# Designing a minibinder against arsenate reductase

The site on arsenate reductase (glutaredoxin) poses a problem in polar chemistry. It is rich in lysine and arginine, with some acidic residues, several loops and few large hydrophobic side chains. A binder must displace water from these groups and repay the cost with well-placed contacts.

Target sequence: MSAPITIYGIKSCDTMRKAMKWLEAHGVAYGFHDYKKQGIDTATLKQWAQNVGWEKLLNKAGTTFRKLSDSEKENIDEPRALALMVAYPSLIKRPVLEAQGKITVGFKPEIYAALFANN

Starting binder, a helical design of 67 residues: SYREREIRRLMREYLDDGERWGREIERFARDNGGDALADAVFAYMDRTQDDEEGFMRQVRRWLRRNQ

Computed backbone of the complex, before any changes:
Amino acid sequence: MSAPITIYGIKSCDTMRKAMKWLEAHGVAYGFHDYKKQGIDTATLKQWAQNVGWEKLLNKAGTTFRKLSDSEKENIDEPRALALMVAYPSLIKRPVLEAQGKITVGFKPEIYAALFANN
Amino acid sequence: SYREREIRRLMREYLDDGERWGREIERFARDNGGDALADAVFAYMDRTQDDEEGFMRQVRRWLRRNQ
């Protein structure tokens, strides 16, 4: 039995769709966790942040971050970033792939290909 | 078009610095489509994340509708 592979994100995202299509086309069995619908706990986000850094996880480019108040955007550190991402899951960059003992943020076909190259 | 090229440039230059990205898009939008352009750009970023071609396809569609 291989370790479970989970892709996290928001179902309606175009890049999520591309990532899931890639996994399917390459025969990778995976589970999908919609963190907008189901939420995500602090322990999971903390583990991800320890792996890739909270700055890689926090989505500052979209609508949710833009709508935060100036005080909410000011001087963000790791505890505040984690709290923001728990409160507003849309602030978590997507997809997040948990596979092969690694956390991969974002989708690039070549990165996914390298990750699964020794299948 | 000019607006398409500038939005792509801003994405390439500032997307990894999300606070700068946000400020530069808002500044650009003031003279190039107003709040409606800024809102669309951020919404398309939500949908496409760092998929540049997907993002730019949505931006081009918006620009054609809102010349």

Every structure and every effect on binding described here comes from computation rather than experiment. Each mutant is made from, and compared with, the best design so far.

## 1. Phe42→Ser

Binder Phe42, in helix 3, rests against the target's Gly62, Thr63 and Arg66. With serine there, affinity is predicted to fall sharply. The mutant has no reliable binding pose, plausibly because serine is too small to cover the same surface. Phe42 stays.

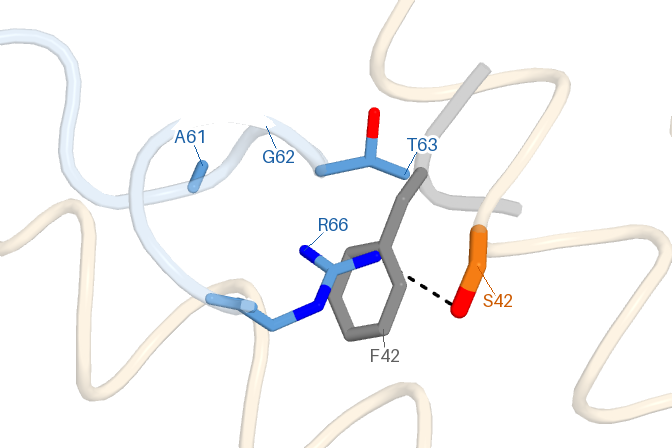
Phe42→Ser, with the old side chain in gray, the new one in orange, and target Ala61, Gly62, Thr63 and Arg66 in blue. These views use one predicted model apiece and draw its polar contacts as dashes; the discussion ignores those that don't recur across predictions.

## 2. Glu26→Asp

Binder Glu26, in helix 2, forms a salt bridge with target Arg66. Shortening it to aspartate moves predicted binding upward. The bridge survives, while binder Phe42 and Asp46 lose contact with target Gly62. These contacts do not explain the gain. Asp26 is carried forward.

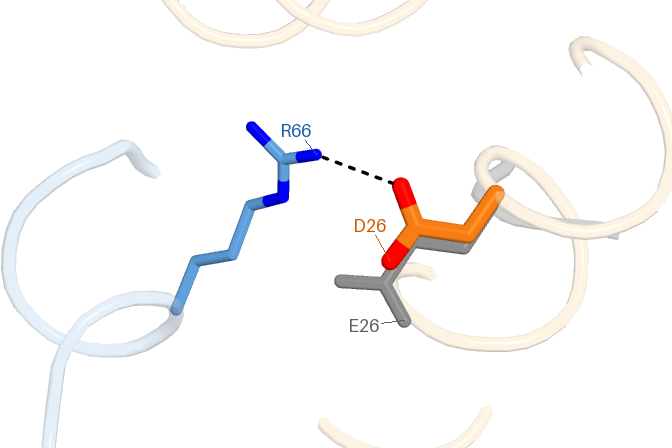
Glu26→Asp beside target Arg66.

## 3. Asp46→Leu

Binder Asp46, in helix 3, lies against target Thr63 and hydrogen-bonds to its side chain and backbone. Its own backbone bonds to target Arg94. In silico, leucine should lower affinity greatly. No dependable pose emerges, probably because leucine, though similar in size, has no side-chain oxygen to accept hydrogen bonds. Asp46 stays.

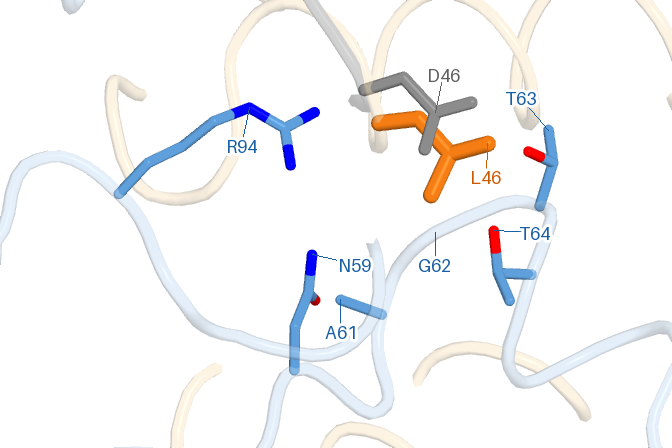
Asp46→Leu laid onto the earlier design's pose, near target Gly62, Thr63 and Arg94.

## 4. Glu19→Trp and Asp50→Ile

Binder Glu19, in helix 2, touches target Phe65, and the backbone of binder loop residue Asp50 hydrogen-bonds to target Lys108. With both swaps, predicted affinity is much worse. The binder cannot be placed with confidence. Trading acids for bulky hydrophobic groups may suit this polar surface poorly, but the effects cannot be separated here. Neither swap is kept.

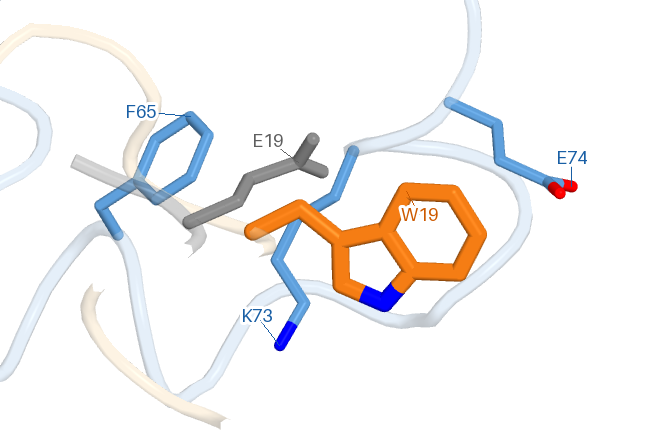
Glu19→Trp with target Phe65, Lys73 and Glu74.

## 5. Trp21→Val

Binder Trp21, in helix 2, leans on target Ala61 and hydrogen-bonds to its backbone. The valine mutant is predicted to bind far less strongly. Its pose is uncertain, and a likely reason is that valine has neither the broad indole ring nor its NH donor. Trp21 stays.

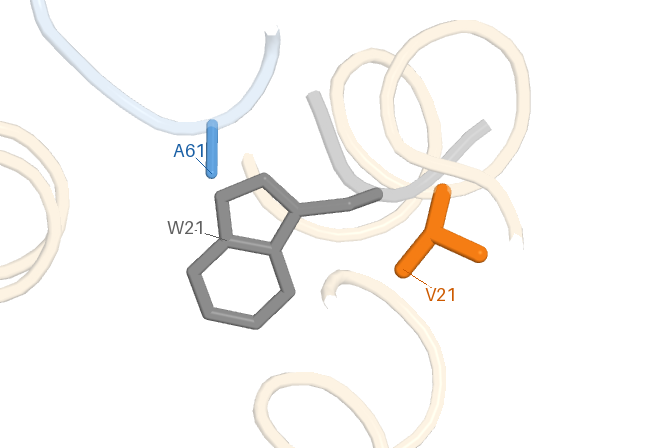
Trp21→Val laid onto the earlier design's pose, beside target Ala61.

## 6. Glu19→Phe

This swap changes only binder Glu19, which touches target Phe65. With phenylalanine there, affinity is expected to drop steeply. No convincing complex is modelled. A neighbouring ring does not guarantee stacking, and a rigid, nonpolar side chain may fit badly near the target's charged Lys73 and Glu74. The swap is dropped.

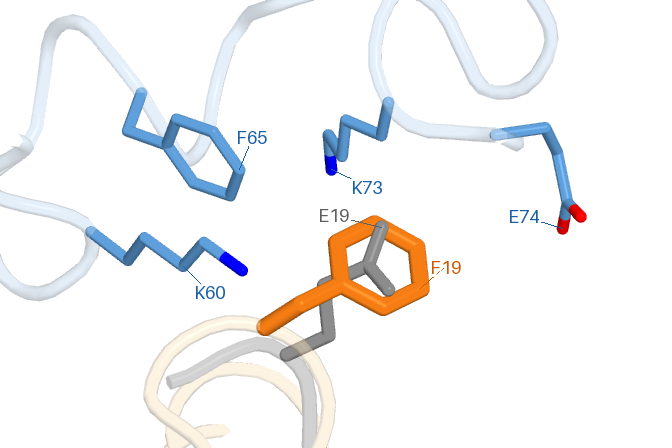
Glu19→Phe with target Lys60, Phe65, Lys73 and Glu74.

## 7. Met45→Gln

Binder Met45, in helix 3, sits against target Ala61. For glutamine, the predicted direction of binding is upward. Gln45 keeps that contact, binder Phe42 regains target Gly62, and binder Asp50 gains a hydrogen bond to the backbone of target Phe107. A polar side chain of similar length may let the interface settle more comfortably. Gln45 is carried forward.

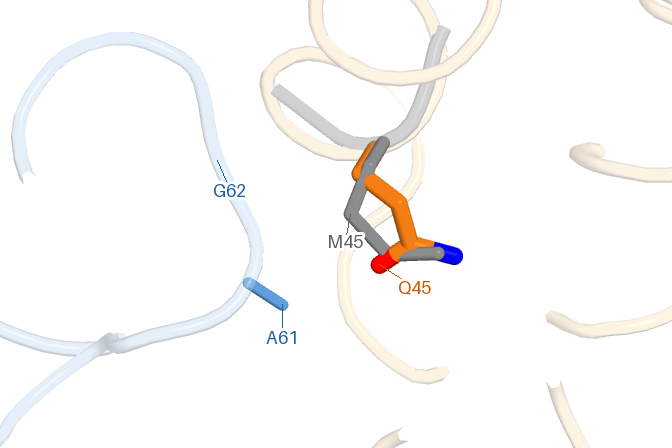
Met45→Gln beside target Ala61 and Gly62.

## 8. Asp50→Tyr

Binder Asp50 now touches target Gly106, hydrogen-bonds to the backbone of Phe107, and bonds through its own backbone to Lys108. In silico, tyrosine should lower affinity. Tyr50 gives up these contacts and lies against target Lys93, which apparently does not repay the lost hydrogen bonds. Asp50 stays.

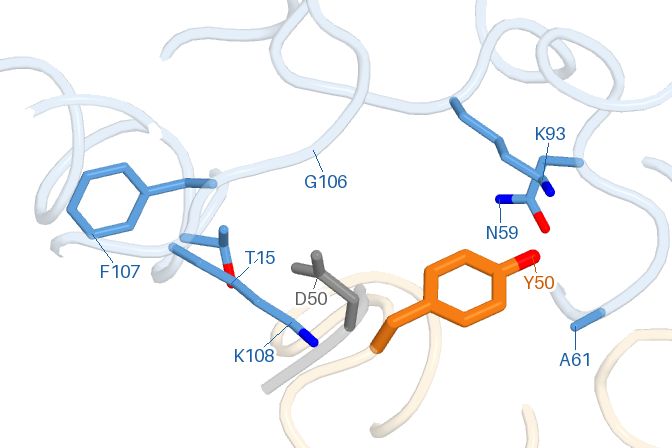
Asp50→Tyr with target Lys93, Gly106, Phe107 and Lys108.

## 9. Trp21→Phe and Ala43→Thr

Binder Trp21 both touches and hydrogen-bonds to target Ala61, while binder Ala43, in helix 3, only grazes target Thr63. With these swaps, predicted affinity worsens.

Phe21 still touches Ala61 but loses the hydrogen bond, and Thr43 remains marginal. Binder Glu19 moves from target Lys73 to a salt bridge with Lys60, and binder Gln45 bonds to target Asn59. Binder Leu15 leaves Ala61, and binder Asp39 loses its salt bridge to target Arg66. The missing indole NH is a plausible cause, although either swap could contribute. Both are dropped.

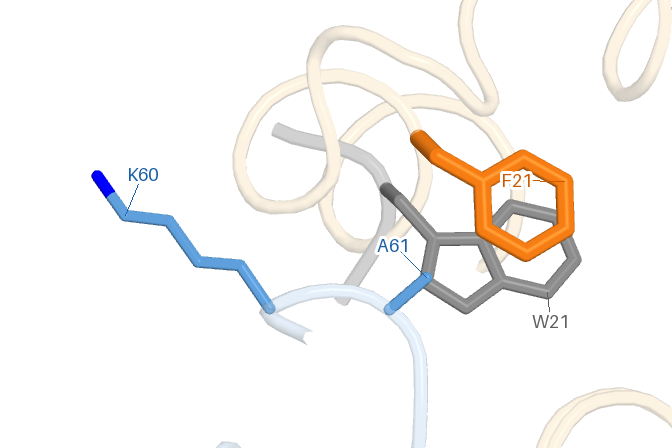
Trp21→Phe beside target Lys60 and Ala61.

## 10. Trp21→Phe

Here binder Trp21, the partner of target Ala61, changes alone. The phenylalanine mutant is predicted to bind less strongly. Again the ring touches Ala61 without a hydrogen bond, and binder Leu15, Glu19 and Gln45 shift much as before. Target Thr63 gains a bond to the backbone of binder Ala43 but loses its side-chain bond to binder Asp46.

Phenylalanine is predicted to cost less than valine, which suggests that ring packing and the NH donor each contribute. Trp21 stays.

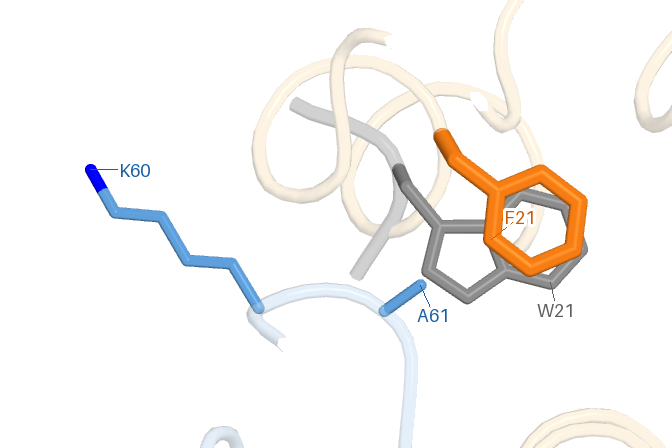
Trp21→Phe with target Lys60 and Ala61.

## 11. Ala38→Gly and Asp46→Glu

In binder helix 3, Ala38 just brushes target Arg66, while Asp46 hydrogen-bonds to target Thr63 and Arg94. With both swaps, computed affinity decreases greatly. No trustworthy pose results. Glutamate keeps the charge but may overreach Thr63, and glycine may loosen the helix, so the cause is unresolved. Neither is kept.

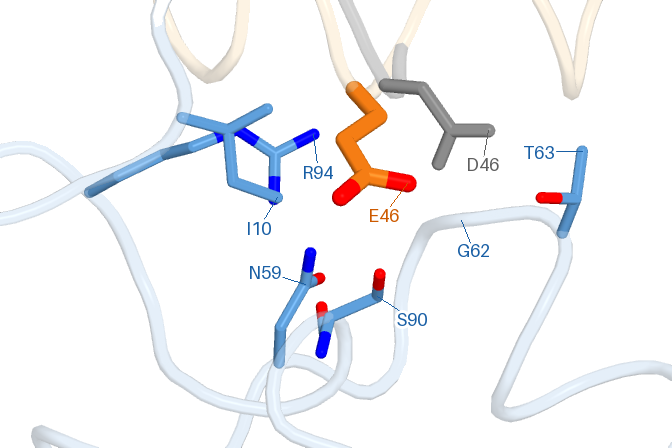
Asp46→Glu laid onto the earlier design's pose, near target Gly62, Thr63 and Arg94.

## 12. Glu19→Lys and Ala43→Glu

In the best design so far, binder Glu19 rests on target Lys73, and binder Ala43 hardly reaches target Thr63. Together these swaps move predicted binding upward.

Lys19 lies along target Asp70, Lys73 and Glu74 and forms a salt bridge with Glu74, while Glu43 stays peripheral. Placing a positive charge beside target acids is the likelier explanation, but neither swap is tested alone. Both are carried forward.

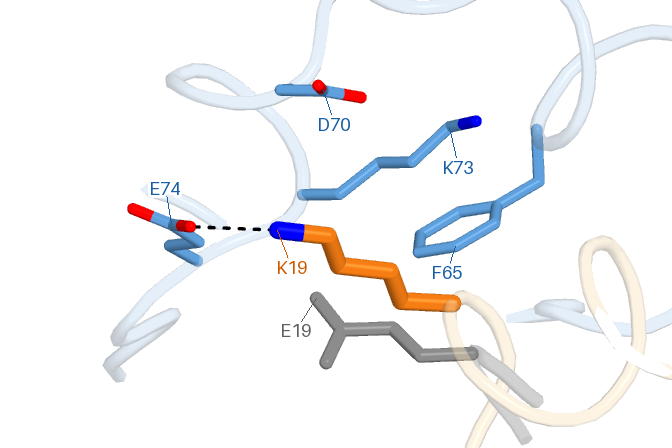
Glu19→Lys with target Phe65, Asp70, Lys73 and Glu74.

## 13. Asp50→Trp

Binder Asp50 still engages target Gly106, Phe107 and Lys108. In silico, tryptophan should lower affinity sharply. Trp50 instead contacts target Asn59, Ala61 and Lys93, and binder Lys19 loses touch with target Lys73. As with tyrosine, a large ring seems unable to occupy the aspartate's place against the loop. Asp50 stays.

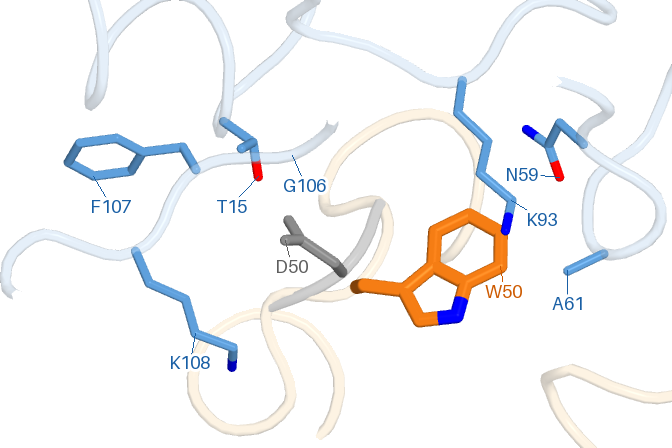
Asp50→Trp with target Asn59, Ala61, Lys93 and Gly106 through Lys108.

## 14. Arg47→Asn and Gln49→Val

Binder Arg47, in helix 3, makes backbone-to-backbone hydrogen bonds with target Asp14 and Thr15. Binder Gln49, in the following loop, lies against target Arg94 and bonds to its backbone. With both swaps, predicted affinity is far worse.

The binder's placement becomes unreliable. Valine lacks glutamine's amide, and asparagine may disturb the helix backbone, so either could be responsible. Both are dropped.

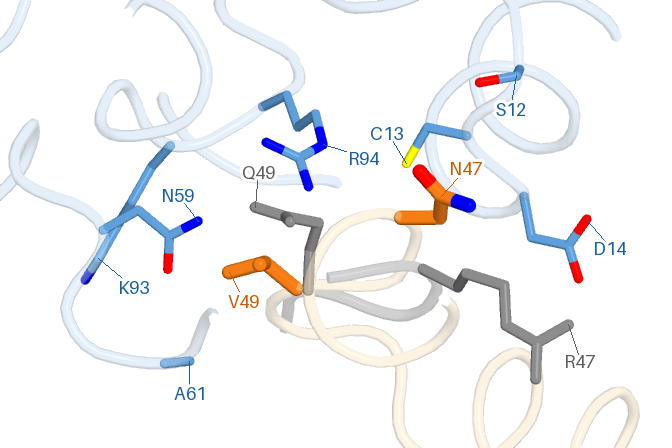
Gln49→Val and Arg47→Asn near target Cys13, Asp14, Lys93 and Arg94.

## 15. Gln49→Ile and Asp51→Gly

In the same binder loop, Gln49 engages target Arg94 and Asp51 forms a salt bridge with target Lys18. This mutant is expected to bind much less strongly. No reliable complex is predicted. Losing the amide, losing the charge or making the loop more flexible could each contribute. Neither swap is kept.

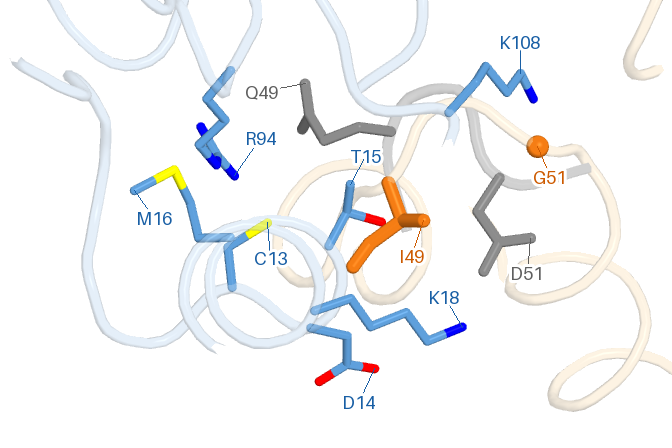
Gln49→Ile and Asp51→Gly laid onto the earlier design's pose, near target Thr15, Lys18 and Arg94.

## 16. Gln49→Asp

Binder Gln49, hydrogen-bonded to the backbone of target Arg94, now changes alone. With aspartate there, modelled affinity falls steeply. The pose is uncertain despite the favorable-looking charge near an arginine. Like valine and isoleucine, aspartate lacks glutamine's reach and side-chain donor, which suggests that these matter more than charge. Gln49 stays.

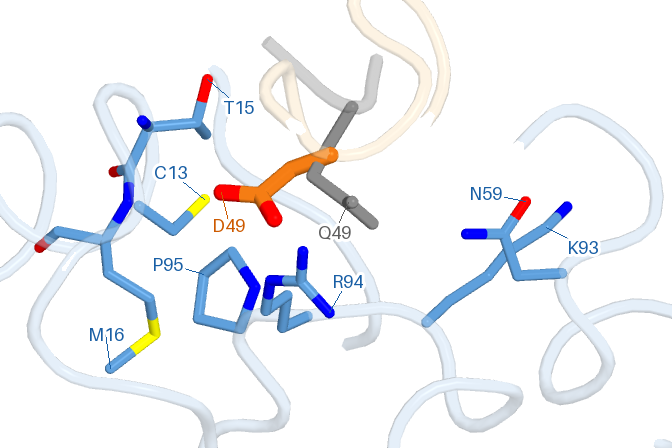
Gln49→Asp laid onto the earlier design's pose, near target Lys93, Arg94 and Pro95.

## What this target wants from a binder

The best design overall is mutant 12, which carries Glu19→Lys, Glu26→Asp, Ala43→Glu and Met45→Gln. It has a confidently modelled interface and is predicted to bind far better than the start.

Final sequence: SYREREIRRLMREYLDDGKRWGREIDRFARDNGGDALADAVFEYQDRTQDDEEGFMRQVRRWLRRNQ

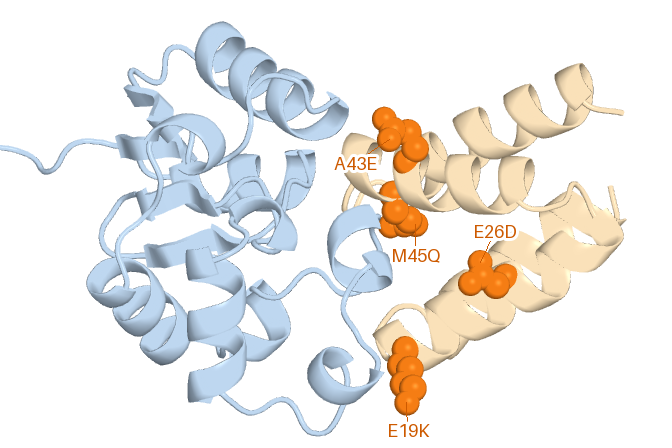
The final complex, with the target in pale blue, the binder in pale orange, and side chains that differ from the start as orange spheres.

The predictions favor a binder that covers the target's Ala61 to Thr63 stretch with Trp21, a ring with a hydrogen-bond donor, and Phe42, a broad nonpolar face. Beside them, they prefer glutamine to methionine at position 45. They also favor polar side chains of particular lengths: binder Asp46 for target Thr63, Gln49 for the backbone of target Arg94, and Asp50 for the target loop around Phe107.

The favored charges match their local partners. Binder Asp26 and Asp39 pair with target Arg66, Asp51 with target Lys18, and Lys19 with target Glu74, although only Asp26 is supported by a swap made alone.

The predictions argue against aromatic rings at binder positions 19 and 50, smaller side chains at 21 and 42, and replacing Asp46 or Gln49. On this surface, extra hydrophobic bulk appears to be a poor exchange for a well-placed hydrogen bond.